# Recognizing the strands and helices of a halobacterial output domain

A methionine projecting from a target helix met phenylalanine and isoleucine side chains from a 92-residue minibinder. Around it lay a paired strand edge, a polar sheet face and acidic loops. The target was a halobacterial output domain-containing protein from Alphaproteobacteria.

Target sequence: MKVMRDGDGATIDAADLGSLLDMPAADVAAAMRAGDITSQFETGTDEDAGTFRLTFWHRAPGGARRVRLTCADDGTVLKTSRTAAAPRKPEE

Starting binder: GGSKIERFYSSVIALVRNPRTGKTEYFLFSMIAEFDSKTGKIRFYQKLLRRVPKKDLKKYYVRPEDTRKFPKFSGYLEKFVEEYDKELEKKQ

Co-folded model of the target and the binder:
């Protein structure tokens, strides 16, 4: 996937964000409309120049999920970090 | 239907170093997401709304991000804080 730097922010495909948050693209739009997805954009400086970081928080009934992408300005995702509230039950 | 841009607003508090004072302060940002239903792309950008006194933080979800840990990534947001302080000085 690519996350393109776009001036004072970034552009991502809704399908890609949905994959990161385990939901269909349509549910991404609904969650944004409800205010259940928030984000933070950061750029690198000095030795990290030419990179940026985009963090998404999603509030869901099962708990908060956080996905963080560190990207090159050319759109290459260099690192993906994810945290989710785990279900307590092992499922069969 | 045809191409349509939906715009969604959310709020996030970021802990950002004020470049004028060197102090790290809390700032409320509006994150703006523009969803183009025809292309399936989401454009994220943000605007600084105001400084948030520490006593008011319980009104908002505060991200665990601490930009002091990663000062290199806070440089972009520091530009917004600098512009905010300039506007406050005009009001005196």
């Amino acid at each position: 996937m690519k996350v393109m730097r776009d001036g004072d922010g970034a552009t991502i495909d809704a399908a890609d964000l949905g994959s990161l948050l385990d939901m269909p693209a349509a549910d991404v739009a609904a969650a944004m409309r409800a205010g259940d997805i928030t984000s933070q954009f950061e750029t690198g400086t000095d030795e990290d120049a030419g990179t940026f970081r985009l963090t998404f928080w999603h509030r869901a009934p099962g708990g908060a999920r956080r996905v963080r992408l560190t990207c090159a300005d050319d759109g290459t995702v260099l690192k993906t970090s994810r945290t989710a509230a785990a279900p307590r039950k092992p499922e069969e | 239907g045809g191409s349509k841009i939906e715009r969604f607003y959310s709020s996030v508090i970021a802990l950002v170093r004020n470049p004028r004072t060197g102090k790290t302060e809390y700032f409320l940002f509006s994150m703006i997401a523009e969803f183009d239903s025809k292309t399936g792309k989401i454009r994220f950008y943000q605007k600084l709304l105001r400084r948030v006194p520490k006593k008011d933080l319980k009104k908002y979800y505060v991200r665990p991000e601490d930009t002091r840990k990663f000062p290199k990534f806070s440089g972009y947001l520091e530009k917004f804080v600098e512009e905010y302080d300039k506007e406050l000085e005009k009001k005196q």

All structures and binding outcomes here came from computation, not experiment. Each step altered the baseline, the best design so far, and substitutions always refer to the binder.

## The sheet face and strand edge

In step 1, predicted binding for L77M seemed level with the baseline. Leucine, on the binder's second helix, had only grazed target Q40. Methionine rested against it, but other contacts lapsed, and the substitution was not kept.

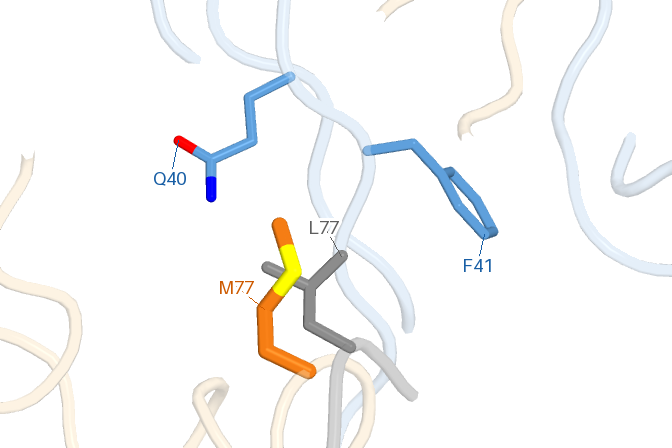
L77M beside target Q40 and F41, with the old side chain gray, the new one orange and target residues blue. Dashes in these pictures mark polar contacts in a single prediction; the discussion ignores those that don't recur across predictions.

Incorporating K41R+Q46E in step 2 was not expected to alter affinity, so the baseline stood. On the binder's third strand, arginine reproduced lysine's contact with target T11 and salt bridge with D13, as suits a conserved charge. Position 46 remained marginal to the interface.

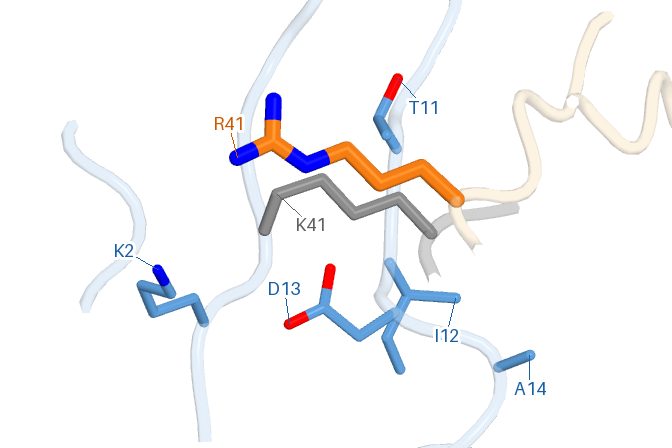
K41R near target T11, I12 and D13.

## The binder loop and second helix

In step 3, K72F appeared neutral in the prediction and was set aside. The loop lysine had hydrogen-bonded through its backbone to target T45, lain against D48 and formed a salt bridge with E47. Phenylalanine leaned on target R53 instead, perhaps an even exchange.

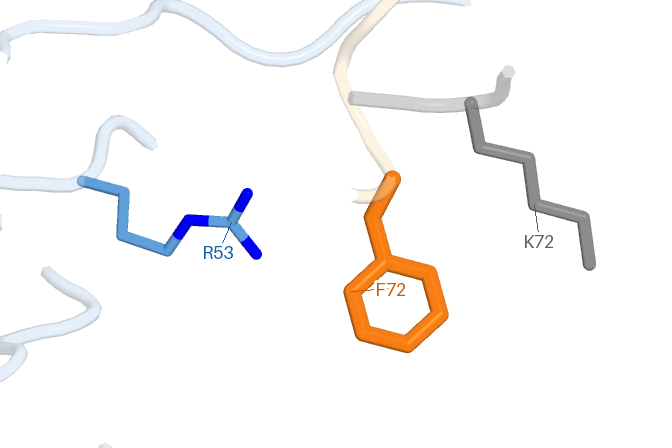
K72F near target R53, with the old binder overlaid on the new pose.

The modelled complex bearing E65A, step 4, was likely no tighter or looser than the baseline, which stayed. Alanine gave up the fourth-strand glutamate's salt bridges with target R53 and R68, but also removed a negative charge near target E42. These effects may have cancelled.

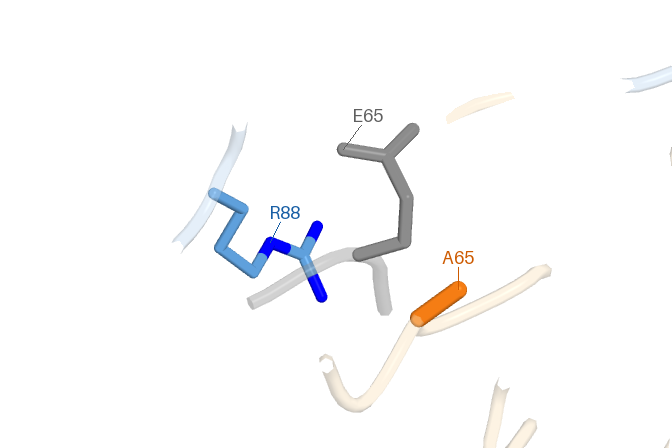
E65A with target R88, the old binder overlaid on the new pose.

In step 5, computed binding for Y76Q seemed stronger, making it the baseline. Glutamine, on the second helix, retained tyrosine's contacts with target F41 and T43 and its hydrogen bond to the D8 backbone. The backbones of binder Q76 and G75 now also bonded to target T43, a plausible source of the gain.

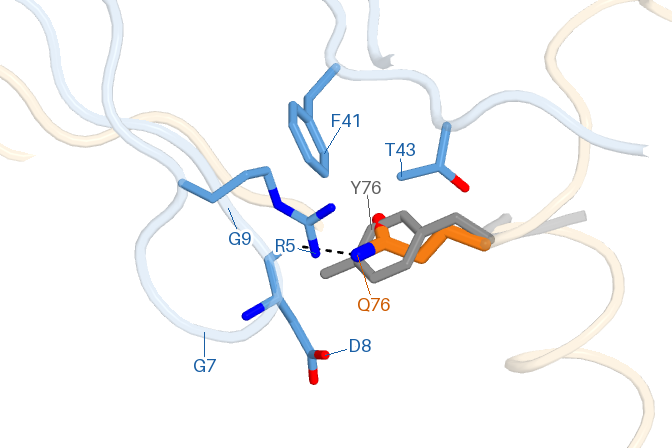
Y76Q among target D8, F41 and T43.

Introducing F73T in step 6 was predicted to leave affinity unchanged, and it was not adopted. The loop phenylalanine had covered a broad target patch including E42, F52 and R53. Threonine made no lasting contact, and the binder shifted. The contacts did not explain why this loss was tolerated.

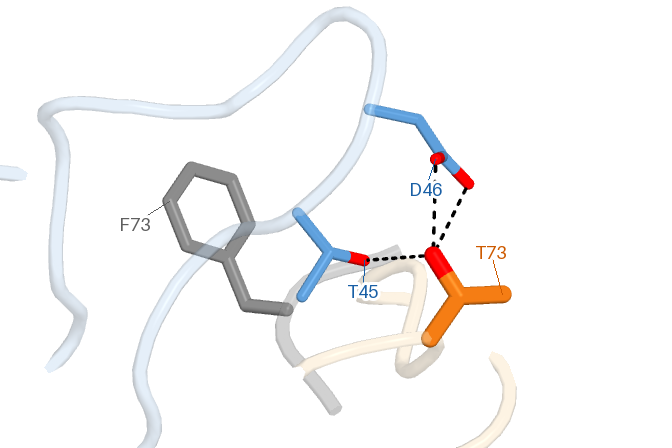
F73T with target T45 and D46, the old binder overlaid on the new pose.

In step 7, L77Y appeared to boost modelled binding and was carried forward. Leucine had lacked a stable partner, whereas tyrosine lay against target E42 and hydrogen-bonded to Q40 and E42. A hydroxyl-tipped ring probably suited this polar surface better than leucine or methionine.

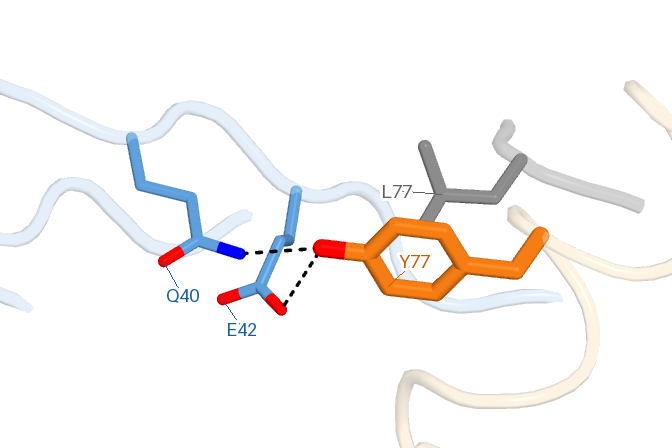
L77Y beside target Q40 and E42.

## The acidic turn, target helix and sheet face

With R43M+Y77H, step 8, the predicted complex was about as tight as the baseline, which was retained. On the third strand, methionine touched target D6 but lost arginine's salt bridges with D6 and D8. Histidine stayed against target E42 without tyrosine's hydrogen bonds, suggesting that ring packing might suffice there.

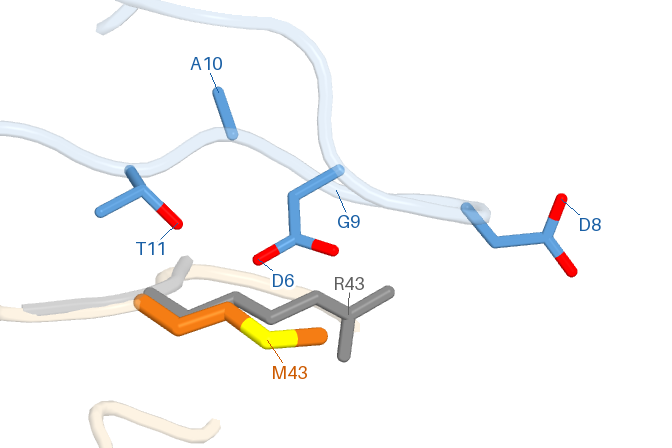
R43M near target D6, D8 and T11.

In step 9, predicted binding for F8N+Y77L seemed weaker, and the pair was dropped. The first-strand phenylalanine had spanned M32 and R33 on the target helix, while asparagine reached only M32. Leucine surrendered tyrosine's hold on target Q40 and E42. Reversing step 7 probably contributed, leaving the separate cost of F8N unknown.

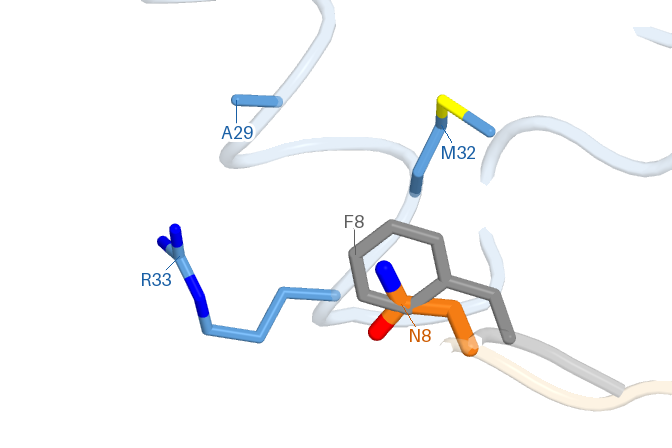
F8N facing target A29, M32 and R33.

## The rim of the interface

Adding V12T+F70D in step 10 was not expected to change affinity, and neither was kept. Position 12 lost a glancing contact with target Q40. In the binder loop, aspartate formed a salt bridge with target R53, which phenylalanine had merely brushed. The cost of desolvating the charges may have offset their attraction.

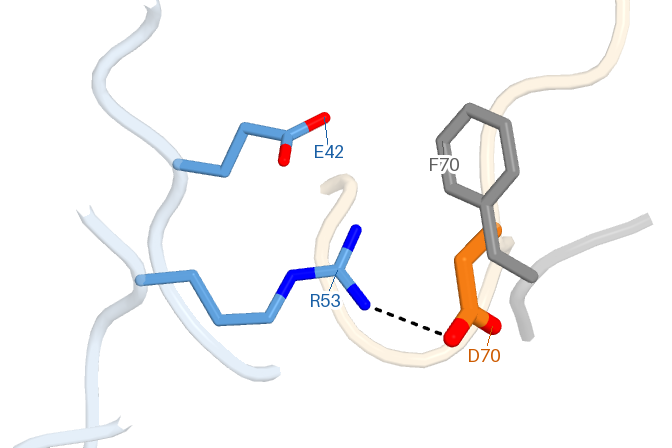
F70D near target E42 and R53.

In step 11, K79A appeared to compromise computed binding and was rejected. This second-helix lysine had only skimmed target T45, and alanine had no consistent partner. The binder nevertheless moved, separating its S10 from target T38 and bringing its R63 near the like-charged target R59. The faint original contact did not account for this sensitivity.

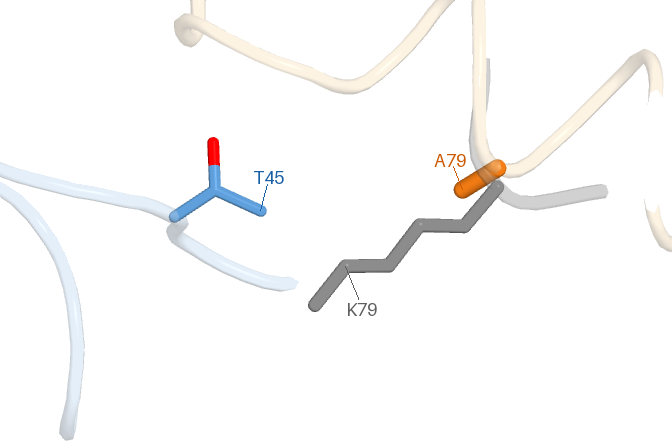
K79A beside target T45.

The modelled complex bearing Y61N+P64I, step 12, was likely tighter and became the baseline. Neither the loop position 61 nor the fourth-strand position 64 steadily engaged the target, before or after. Nearby, binder R63 gained a hydrogen bond to target Q40 and contact with W57, while binder F70 settled against target R53. The benefit was presumably indirect and could not be assigned to either substitution.

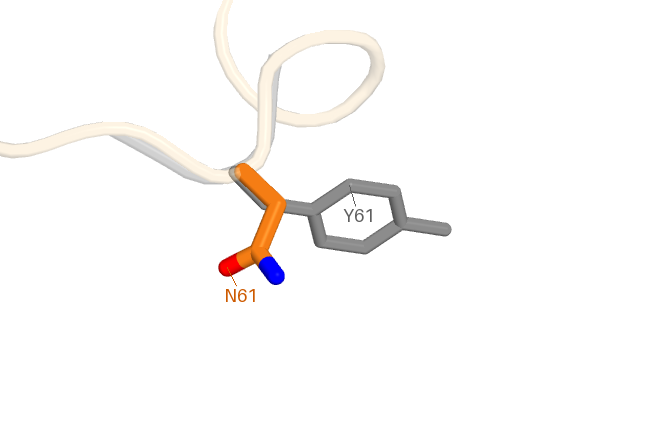
Y61N, with no target residue near enough to be drawn.

## The central strands and flanking loops

In step 13, predicted binding for R43N+Y77N seemed far weaker, so the baseline held. Binder N43 exchanged salt bridges with target D6 and D8 for hydrogen bonds to T11 and the A10 backbone. Binder N77 lost target E42 and scarcely reached Q40, and binder R63 and E65 also lost their bonds to Q40. Since step 8 had tolerated removing the arginine, lost charge alone seemed an insufficient explanation. Asparagine may have been too short at either position or both.

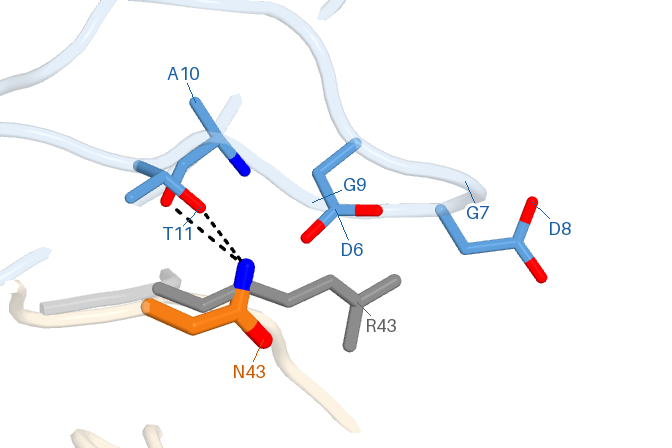
R43N near target D6, D8, A10 and T11.

Incorporating S10N+Q76Y in step 14 was predicted not to alter affinity, and the pair was left behind. On the first strand, asparagine kept serine's contact with target T38 and added a hydrogen bond to the S39 backbone. Tyrosine traded glutamine's hydrogen bonds with target T43 for packing against F41.

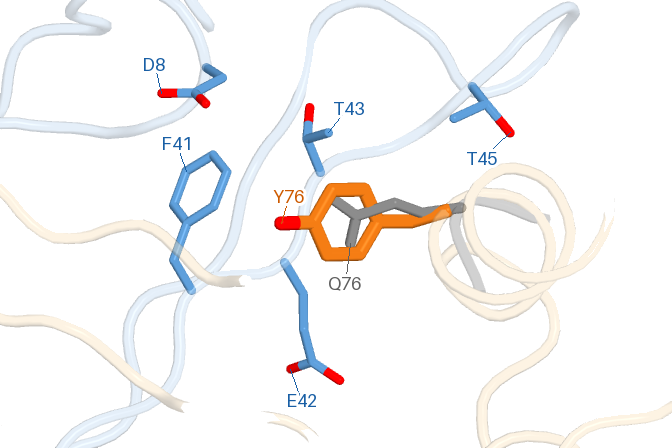
Q76Y among target D8, F41, E42 and T43.

In step 15, K72D appeared to weaken modelled binding and was discarded. The loop lysine had rested on target D48, where aspartate now placed a like charge, and binder F70 parted from target R53. Because phenylalanine had been tolerated here in an earlier baseline, repulsion seemed likelier than a need for lysine.

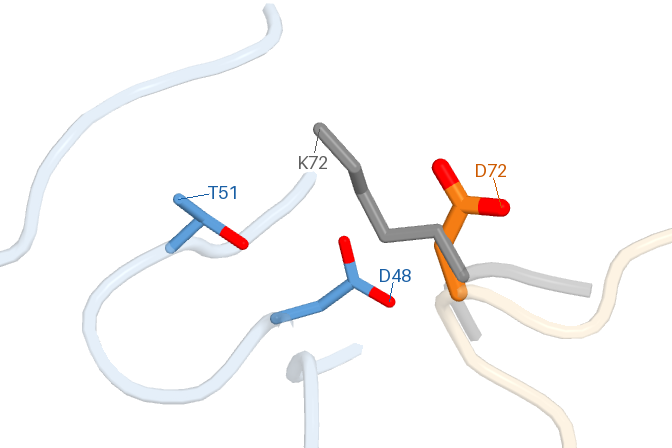
K72D near target D48 and T51.

With M31N+Q76Y, step 16, the computed complex was likely tighter, and both were kept. On the second strand, asparagine extended methionine's contact with target Q40 to S39. Tyrosine gave up the hydrogen bonds to target T43, but lay against F41 and bonded to its backbone. Tyrosine had ranked below glutamine in step 5 and brought no net gain alongside S10N, so M31N or the combination may have been responsible.

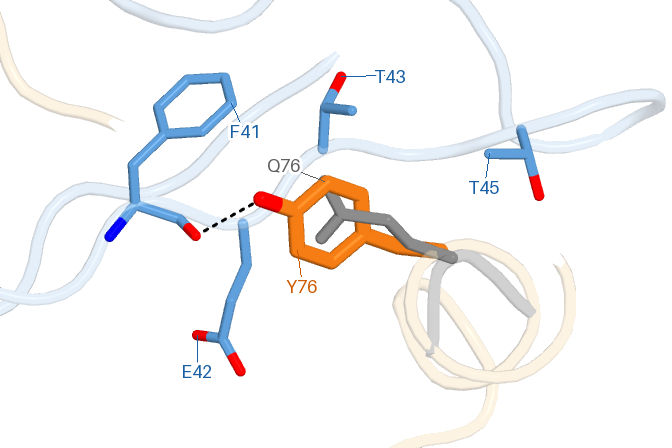
Q76Y beside target F41, E42, T43 and T45.

## The whole interface

The design from step 16 was the best overall, with a confidently modelled interface and far better predicted binding than the start. It carried M31N+Y61N+P64I+L77Y, position 76 having returned to tyrosine.

Final binder: GGSKIERFYSSVIALVRNPRTGKTEYFLFSNIAEFDSKTGKIRFYQKLLRRVPKKDLKKYNVRIEDTRKFPKFSGYYEKFVEEYDKELEKKQ

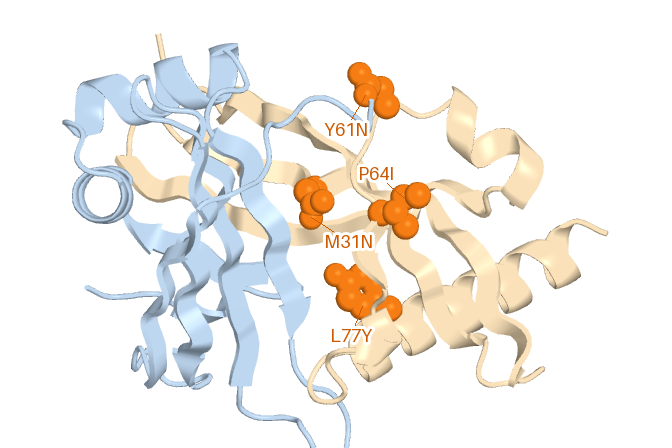
The final complex, with the target pale blue, the binder pale orange and side chains differing from the start as orange spheres.

The predictions favored a binder whose G40, I42 and F44 paired backbones with the target edge from A10 to A14, with hydrophobic side chains at 8, 42 and 44 around target M32, although no step isolated that core. The clearest preference was for a polar aromatic at binder 77, with tyrosine reaching target Q40 and E42. Lysine at 79 was favored over alanine, as were the pairs N61 with I64 and N31 with Y76 over their predecessors. Binder positions 41, 65, 70 and 73 tolerated the substitutions tried. The predictions disfavored an acid at 72 beside target D48, loss of the rings at 8 and 77 together and, most strongly, asparagine at both 43 and 77.